# Editing a nanobody against a Streptomyces STAS domain protein

The target is a STAS domain-containing protein from Streptomyces: MQMEQQVTVLQDKDGVRVIECAGEFDQDTLPPLKAATTEAAGDPALRRIVLDVSRVTFADSAMLNTLLMLLRSGRLVLAGPIPVQLDRLMEITQCRALFTTADSMEAARNRQQARPPQAALPAR

The starting binder is a 123-residue nanobody (VHH): QVQLQESGGGLVQAGGSLRLTCALSERTSSIKRVGWFRQPPGKEREFVASLRERSGNTHYTDSVKGRFTISRDNAENTLYLQMNSLKTEDTAVYYCAASDKSSFRSAERKIYWGQGTQVTVSS

Computed backbone of the complex, before any changes:
């Protein structure tokens, strides 16, 4: 099957949903990820949303905007290692510090996480 | 409208190599992904490999990883499939393809197809 993009939603465990991303993410390939992240952000039973980006091979500004929208949930942890191309994109757009990250999916699932302040992250 | 023409197919013994070539009739900014599909006898057309035009990112179906290499020559406007360590299971009509979306599975994509070239791998 095609491996240009894949989004896999794992079964929830302890109020944590894991969404795994692999391949290329841009305007043309983002719809499955947008659907998964919108559903997760709208689920009040979740205390954490883990987005595993370790297998992302290409990302652009459309992908970054999708990450920023998910960030508004206050529950996002990015699981790495963050691929070099995505890390660079986050750095040049000066948004890297906005994201809580973990070195692996397992670390992200088990992370003790302080919640963001009630003042929400900026809309962008 | 882009037109695609494959060449380089033929008969080869198992373990051998072939290089398929796909000539694209025009360069157009609307093409975002190029690739190869194949149709084995009595089966549906299946994905083999693809290459993203801007970034050069490649993807391969599992059964060809490590044996096939997709590559692009922008100066000659051609797409290649280098096929090494061929197996009888690789016998198929091979099609060059181009899409206006960054994935051949993207919604609302348009795919342009070549006419196909026969590859037959004998034991």
């Amino acid at each position: 099957m095609q491996m240009e993009q894949q989004v896999t939603v794992l079964q929830d465990k302890d109020g944590v949903r894991v969404i795994e991303c692999a391949g290329e993410f841009d305007q043309d390939t983002l719809p499955p990820l947008k659907a998964a992240t919108t559903e997760a952000a709208g689920d009040p039973a979740l205390r954490r949303i883990v987005l595993d980006v370790s297998r992302v091979t290409f990302a652009d500004s459309a992908m970054l905007n999708t990450l920023l929208m998910l960030l508004r949930s206050g529950r996002l942890v990015l699981a790495g290692p963050i691929p070099v191309q995505l890390d660079r994109l986050m750095e040049i757009t000066q948004c890297r510090a906005l994201f809580t990250t973990a070195d692996s999916m397992e670390a992200a699932r088990n992370r003790q996480q302080a919640r963001p302040p009630q003042a929400a992250l900026p809309a962008r | 409208q882009v037109q695609l023409q494959e060449s380089g197919g033929g008969l080869v013994q198992a373990g051998g190599s072939l290089r398929l070539t796909c000539a694209l009739s025009e360069r157009t900014s609307s093409i975002k992904r190029v690739g190869w599909f194949r149709q084995p006898p009595g089966k549906e057309r299946e994905f083999v490999a693809s290459l993203r035009e801007r970034s050069g990112n490649t993807h391969y179906t599992d059964s060809v990883k490590g044996r096939f290499t997709i590559s692009r020559d922008n100066a000659e406007n051609t797409l290649y499939l280098q096929m090494n360590s061929l197996k009888t299971e690789d016998t198929a009509v091979y099609y060059c393809a181009a899409s206006d979306k960054s994935s051949f599975r993207s919604a609302e994509r348009k795919i342009y197809w070549g006419q196909g070239t026969q590859v037959t791998v004998s034991s």

The site consists mostly of loops. It includes the target's N-terminal M1, Q2, M3 and E4, the acidic run of E24, D26 and D28, the helical residue T29, and a patch formed by T57, F58 and D60. The binder starts with three basic residues paired to these acids: K32 with D28, R33 with E4 and E24, and R52 with E24 and D26.

Numbering runs sequentially along each chain, without an antibody scheme. All structures and outcomes here are computed predictions, and none has been measured.

## 1. R33I/F104V/R105T

This variant is predicted to be very harmful, and the baseline stands. In CDR1, isoleucine cannot keep R33's salt bridges to target E4 and E24, while in CDR3 threonine shortens the side chain that rested on target Q2. No reliable binding mode emerges. The lost charge pairing is a plausible cause, though the edits cannot be separated.

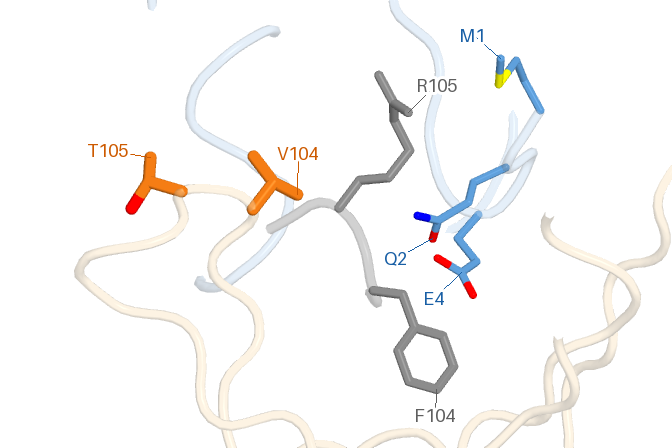
F104V and R105T are overlaid on the baseline pose near target M1, Q2 and E4, with old side chains gray, new ones orange and target residues blue. Only one of the repeated predictions is pictured each time, with dashes for its possible hydrogen bonds; the text follows the consensus of the predictions, so the two can differ.

## 2. R52H/F104W/S106H

These edits are predicted to be helpful, and all three enter the baseline. In CDR2, H52 still lies against target E24 and F58 but gives up arginine's salt bridges. Nearby, binder R54 gains contact with F58 and a salt bridge to D60, and N57 shifts its hydrogen bond from the target's T57 backbone to E24.

In CDR3, W104 only grazes target E4, and H106 contacts D28 without serine's hydrogen bond. Binder R33 and S50 also lose polar links to E4. The rearranged CDR2 contacts may outweigh these losses, but no single edit can take the credit.

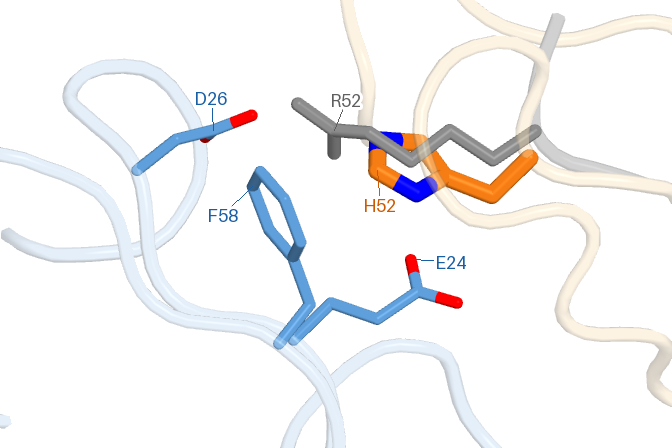
R52H is shown beside target E24, D26 and F58.

## 3. S102Q/S103R/W104K

The prediction for this set is strongly harmful. Baseline S102 hydrogen-bonds to target D26 and D28, whereas binder positions 103 and 104 make only glancing contact. Despite adding positive charge near an acidic surface, the variant finds no convincing placement, perhaps because long side chains disrupt the close fit around S102.

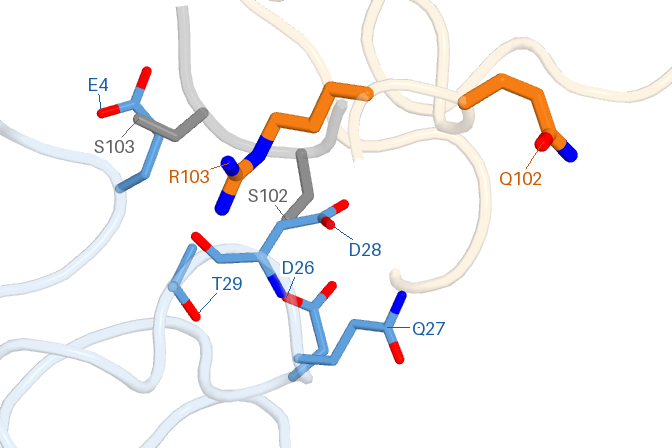
S102Q and S103R are laid onto the baseline pose near target E4, D26, D28 and T29.

## 4. R54N/S102T/R105W

This combination is predicted to be very harmful. Asparagine removes the charge that paired binder R54 with target D60, and tryptophan adds bulk where R105 brushed M3 and E4. Threonine keeps a hydroxyl at 102, but its methyl group might crowd target D26 and D28. The modelled complex is too uncertain to test these explanations.

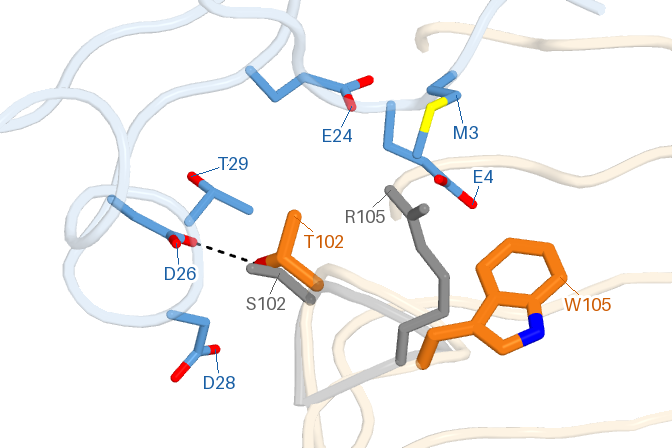
S102T and R105W appear with target M3, E4, D26 and D28.

## 5. K32Q/S55W/S102N

Together these are predicted to be severely harmful. Neutral glutamine cannot reproduce binder K32's salt bridge to target D28. Two small serines also grow: S55, which lay against target F58, and S102, which bonded to D26 and D28. With no dependable pose, both lost charge and crowding remain possible.

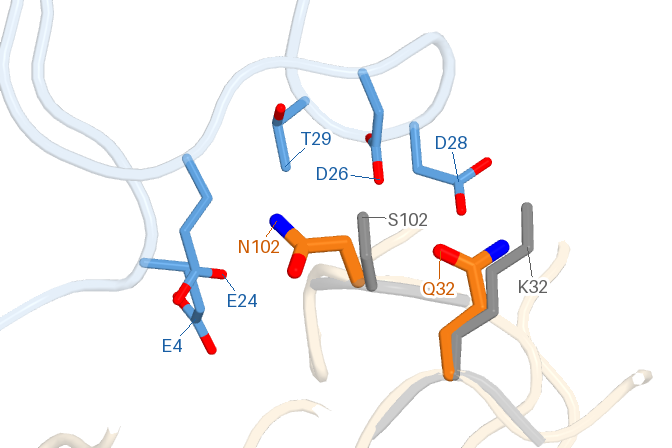
S102N and K32Q are superimposed on the baseline pose near target E24, D26 and D28.

## 6. H59M/D100E/S103T

The variant is predicted to be helpful and becomes the baseline. At CDR2 position 59, histidine's hydrogen bonds to target E24 and the M3 backbone give way to methionine packing against Q2 and E4. Binder T103 both packs against and hydrogen-bonds to E4, which serine only skimmed in the previous baseline.

Binder position 100 stays marginal, and H106 loses contact with target D28. The gain may come from enclosing E4 with a flexible nonpolar chain and a small hydroxyl-bearing one.

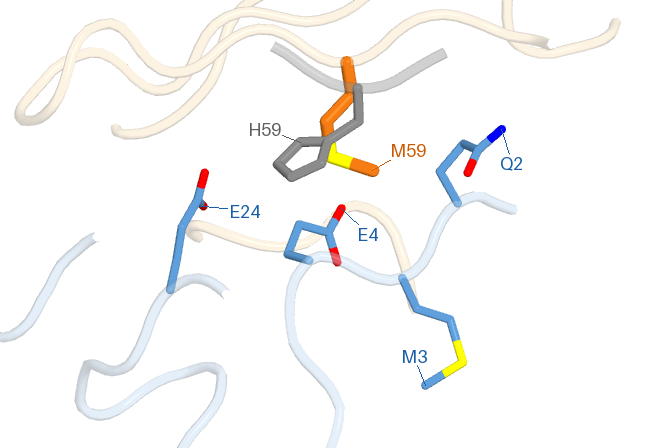
H59M is shown among target Q2, M3, E4 and E24.

## 7. R54K/R105K

This pair is predicted to be harmless, with no clear gain, so it is not kept. Binder K54 lies against target F58 as arginine did, while K105 loses arginine's contact with M1. Both edits preserve charge, and the result suggests that the M1 contact matters little.

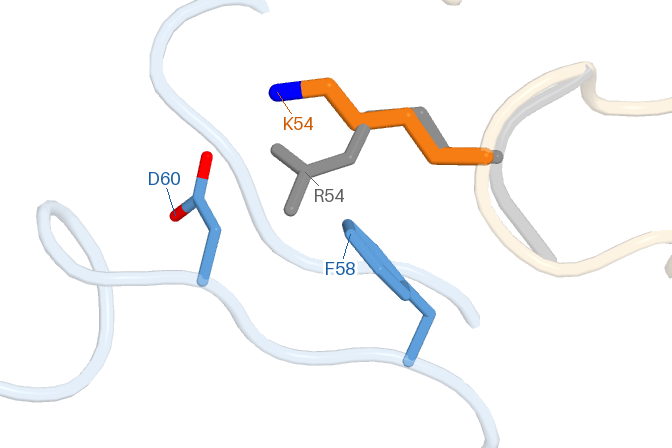
R54K appears next to target F58 and D60.

## 8. S102A/T103S/W104F

These edits are predicted to be highly harmful. No trustworthy pose remains to replace the baseline's hydrogen bonds to target E4, D26 and D28. Since binder positions 103 and 104 merely return to their starting residues, suspicion falls on S102A, which deletes the hydroxyl serving both aspartates. The reversions may contribute too.

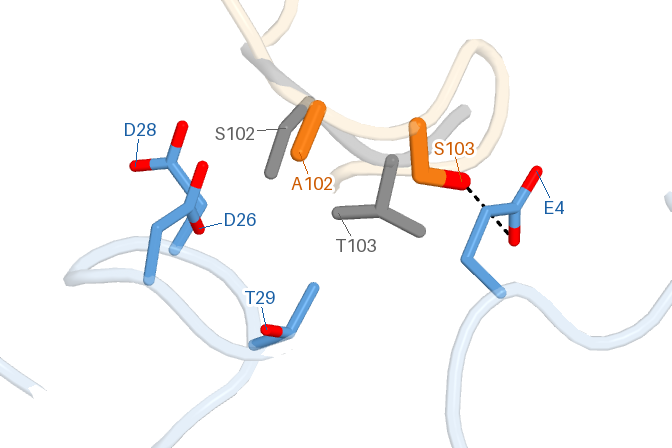
S102A and T103S are shown with target E4, D26, D28 and T29.

## 9. H52K/N57S/T103K

Here the predicted effect is very harmful. In the baseline, H52 contacts target E24 and F58, N57 hydrogen-bonds to E24 and T57, and T103 bonds to E4. The variant cannot be placed reliably. Serine may be too short, and the lysines too long, to preserve those contacts.

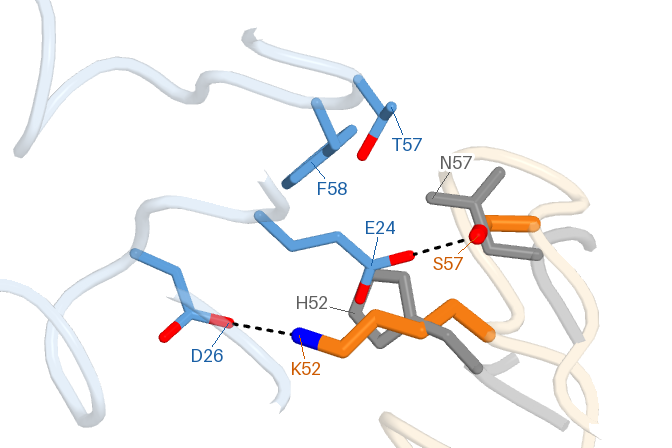
H52K and N57S appear alongside target E24, D26, T57 and F58.

## 10. R33K/R54Y/S102Y

This trio is predicted to be strongly harmful. Lysine keeps the charge with which binder R33 meets target E24, but has less reach. Tyrosines replace R54, beside target F58, and S102, where a ring probably cannot fit against D26 and D28. The new contacts are unresolved.

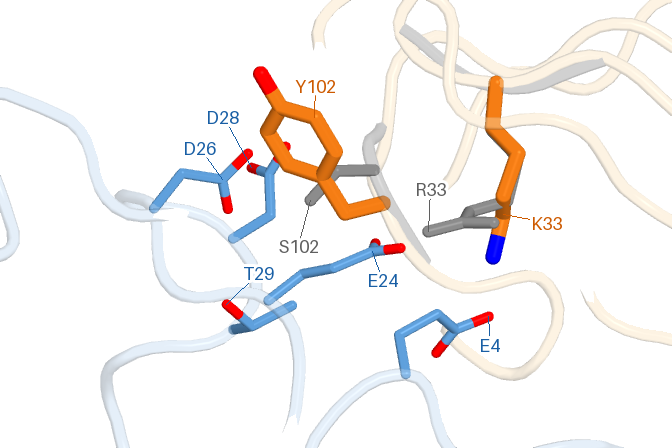
S102Y and R33K are overlaid on the baseline pose near target E4, E24, D26 and D28.

## 11. R33Y/R54F/M59H

The set is predicted to be very harmful. Binder R33's salt bridge to target E24 becomes impossible, R54 loses its charge, and M59 reverts to histidine. No credible complex forms even with S102 intact, suggesting that this serine alone is insufficient.

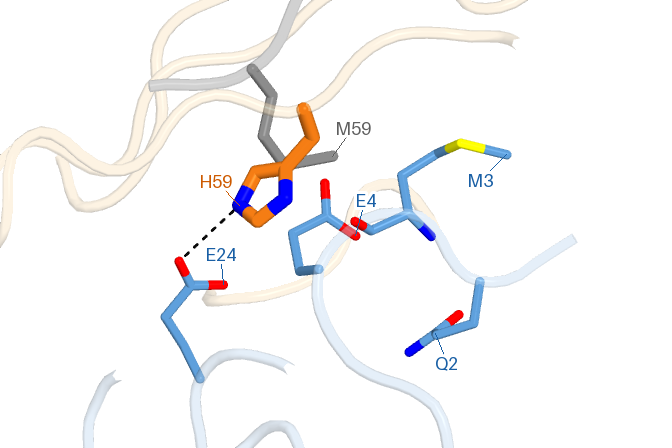
M59H is shown with target Q2, M3, E4 and E24.

## 12. R33V/H52D/S102N

A severely harmful effect is predicted. Target E24 loses its partner, binder R33, and would face a probably repulsive aspartate at 52. Asparagine also replaces the serine that bonded to target D26 and D28. The binder's position is too uncertain to apportion blame.

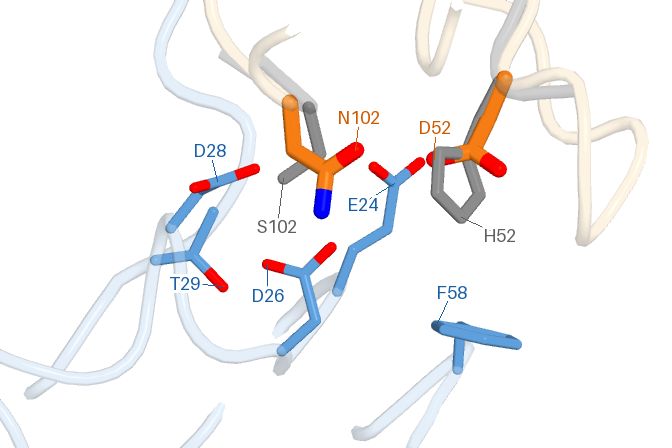
S102N and H52D are laid onto the baseline pose near target E24, D26, D28 and F58.

## 13. H52P/S55Y/S102D

This variant is predicted to be highly harmful. It has no well-defined binding mode. Aspartate at 102 would put negative charge where serine bonded to target D26 and D28, while proline and tyrosine could distort the stretch of CDR2 that covers target F58.

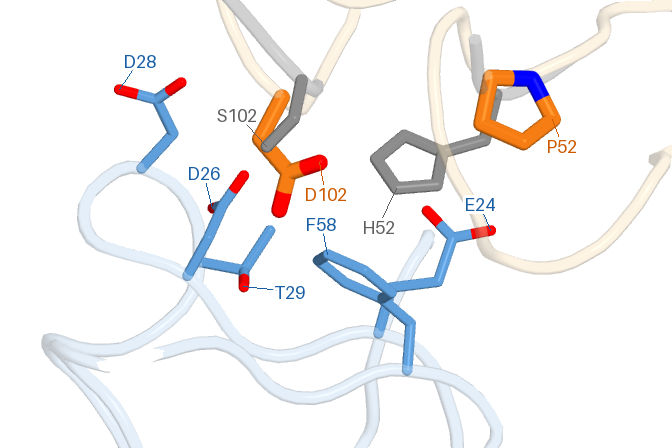
S102D and H52P are superimposed on the baseline pose beside target E24, D26, D28 and F58.

## 14. E100D/R105Q

This pair is predicted to be helpful and is carried forward. Binder position 100 regains its original aspartate, still hardly reaching target D28, and Q105 only brushes M1 and Q2 where arginine packed against M1.

The gains appear elsewhere: framework F47 meets target M3, and binder S102 and H106 settle against D28. CDR3 may sit more comfortably, but the edited residues' own contacts do not explain the improvement.

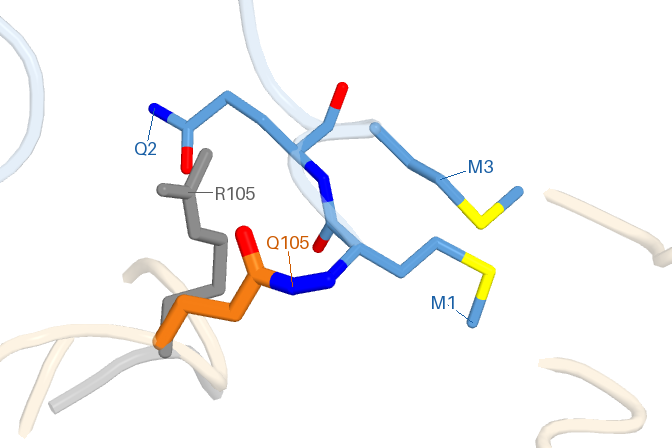
R105Q appears beside target M1, Q2 and M3.

## 15. R33Y/M59G/Q105Y

These edits are predicted to be very harmful, leaving the baseline unchanged. Tyrosine at 33 cannot form a salt bridge with target E24, glycine removes the side chain covering M3 and E4, and Y105 adds bulk near M1 and Q2. Any of these could explain why no reliable pose is found.

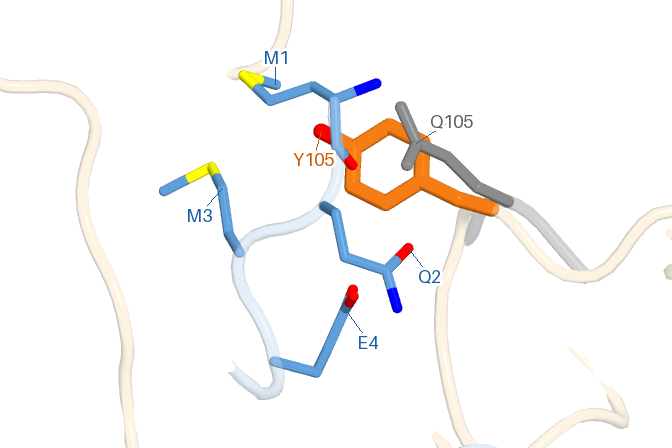
Q105Y is overlaid on the baseline pose near target M1, Q2, M3 and E4.

## The resulting design and what the target wants

Variant 14 is the best design and is predicted to be far better than the start. It carries R52H/H59M/S103T/F104W/R105Q/S106H: QVQLQESGGGLVQAGGSLRLTCALSERTSSIKRVGWFRQPPGKEREFVASLHERSGNTMYTDSVKGRFTISRDNAENTLYLQMNSLKTEDTAVYYCAASDKSTWQHAERKIYWGQGTQVTVSS

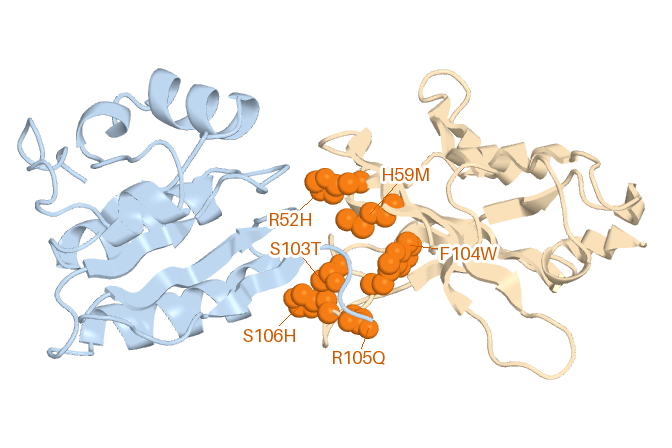
The final complex shows the target in pale blue and the binder in pale orange, with side chains that differ from the start as orange spheres.

The predictions favor precisely placed partners for the target's acids: basic K32 for D28, R33 for E24, a small serine at 102 for D26 and D28, threonine at 103 for E4, and N57's amide for E24 and T57. Around this polar core they favor packing, with binder H52, R54 and S55 against target F58, F47 and M59 against M3, and H106 against D28. Binder R54 also pairs with target D60, though lysine appears tolerated there, and position 105 needs no positive charge.

They argue against replacing binder R33 or S102. Every variant that changes either fares far worse, even with lysine or threonine, although neither position is ever edited alone. Long basic residues at 103 and large aromatics at 55 are suspect, with the same caveat. On this acidic site, the predictions appear to favor side chains that fit over extra positive charge.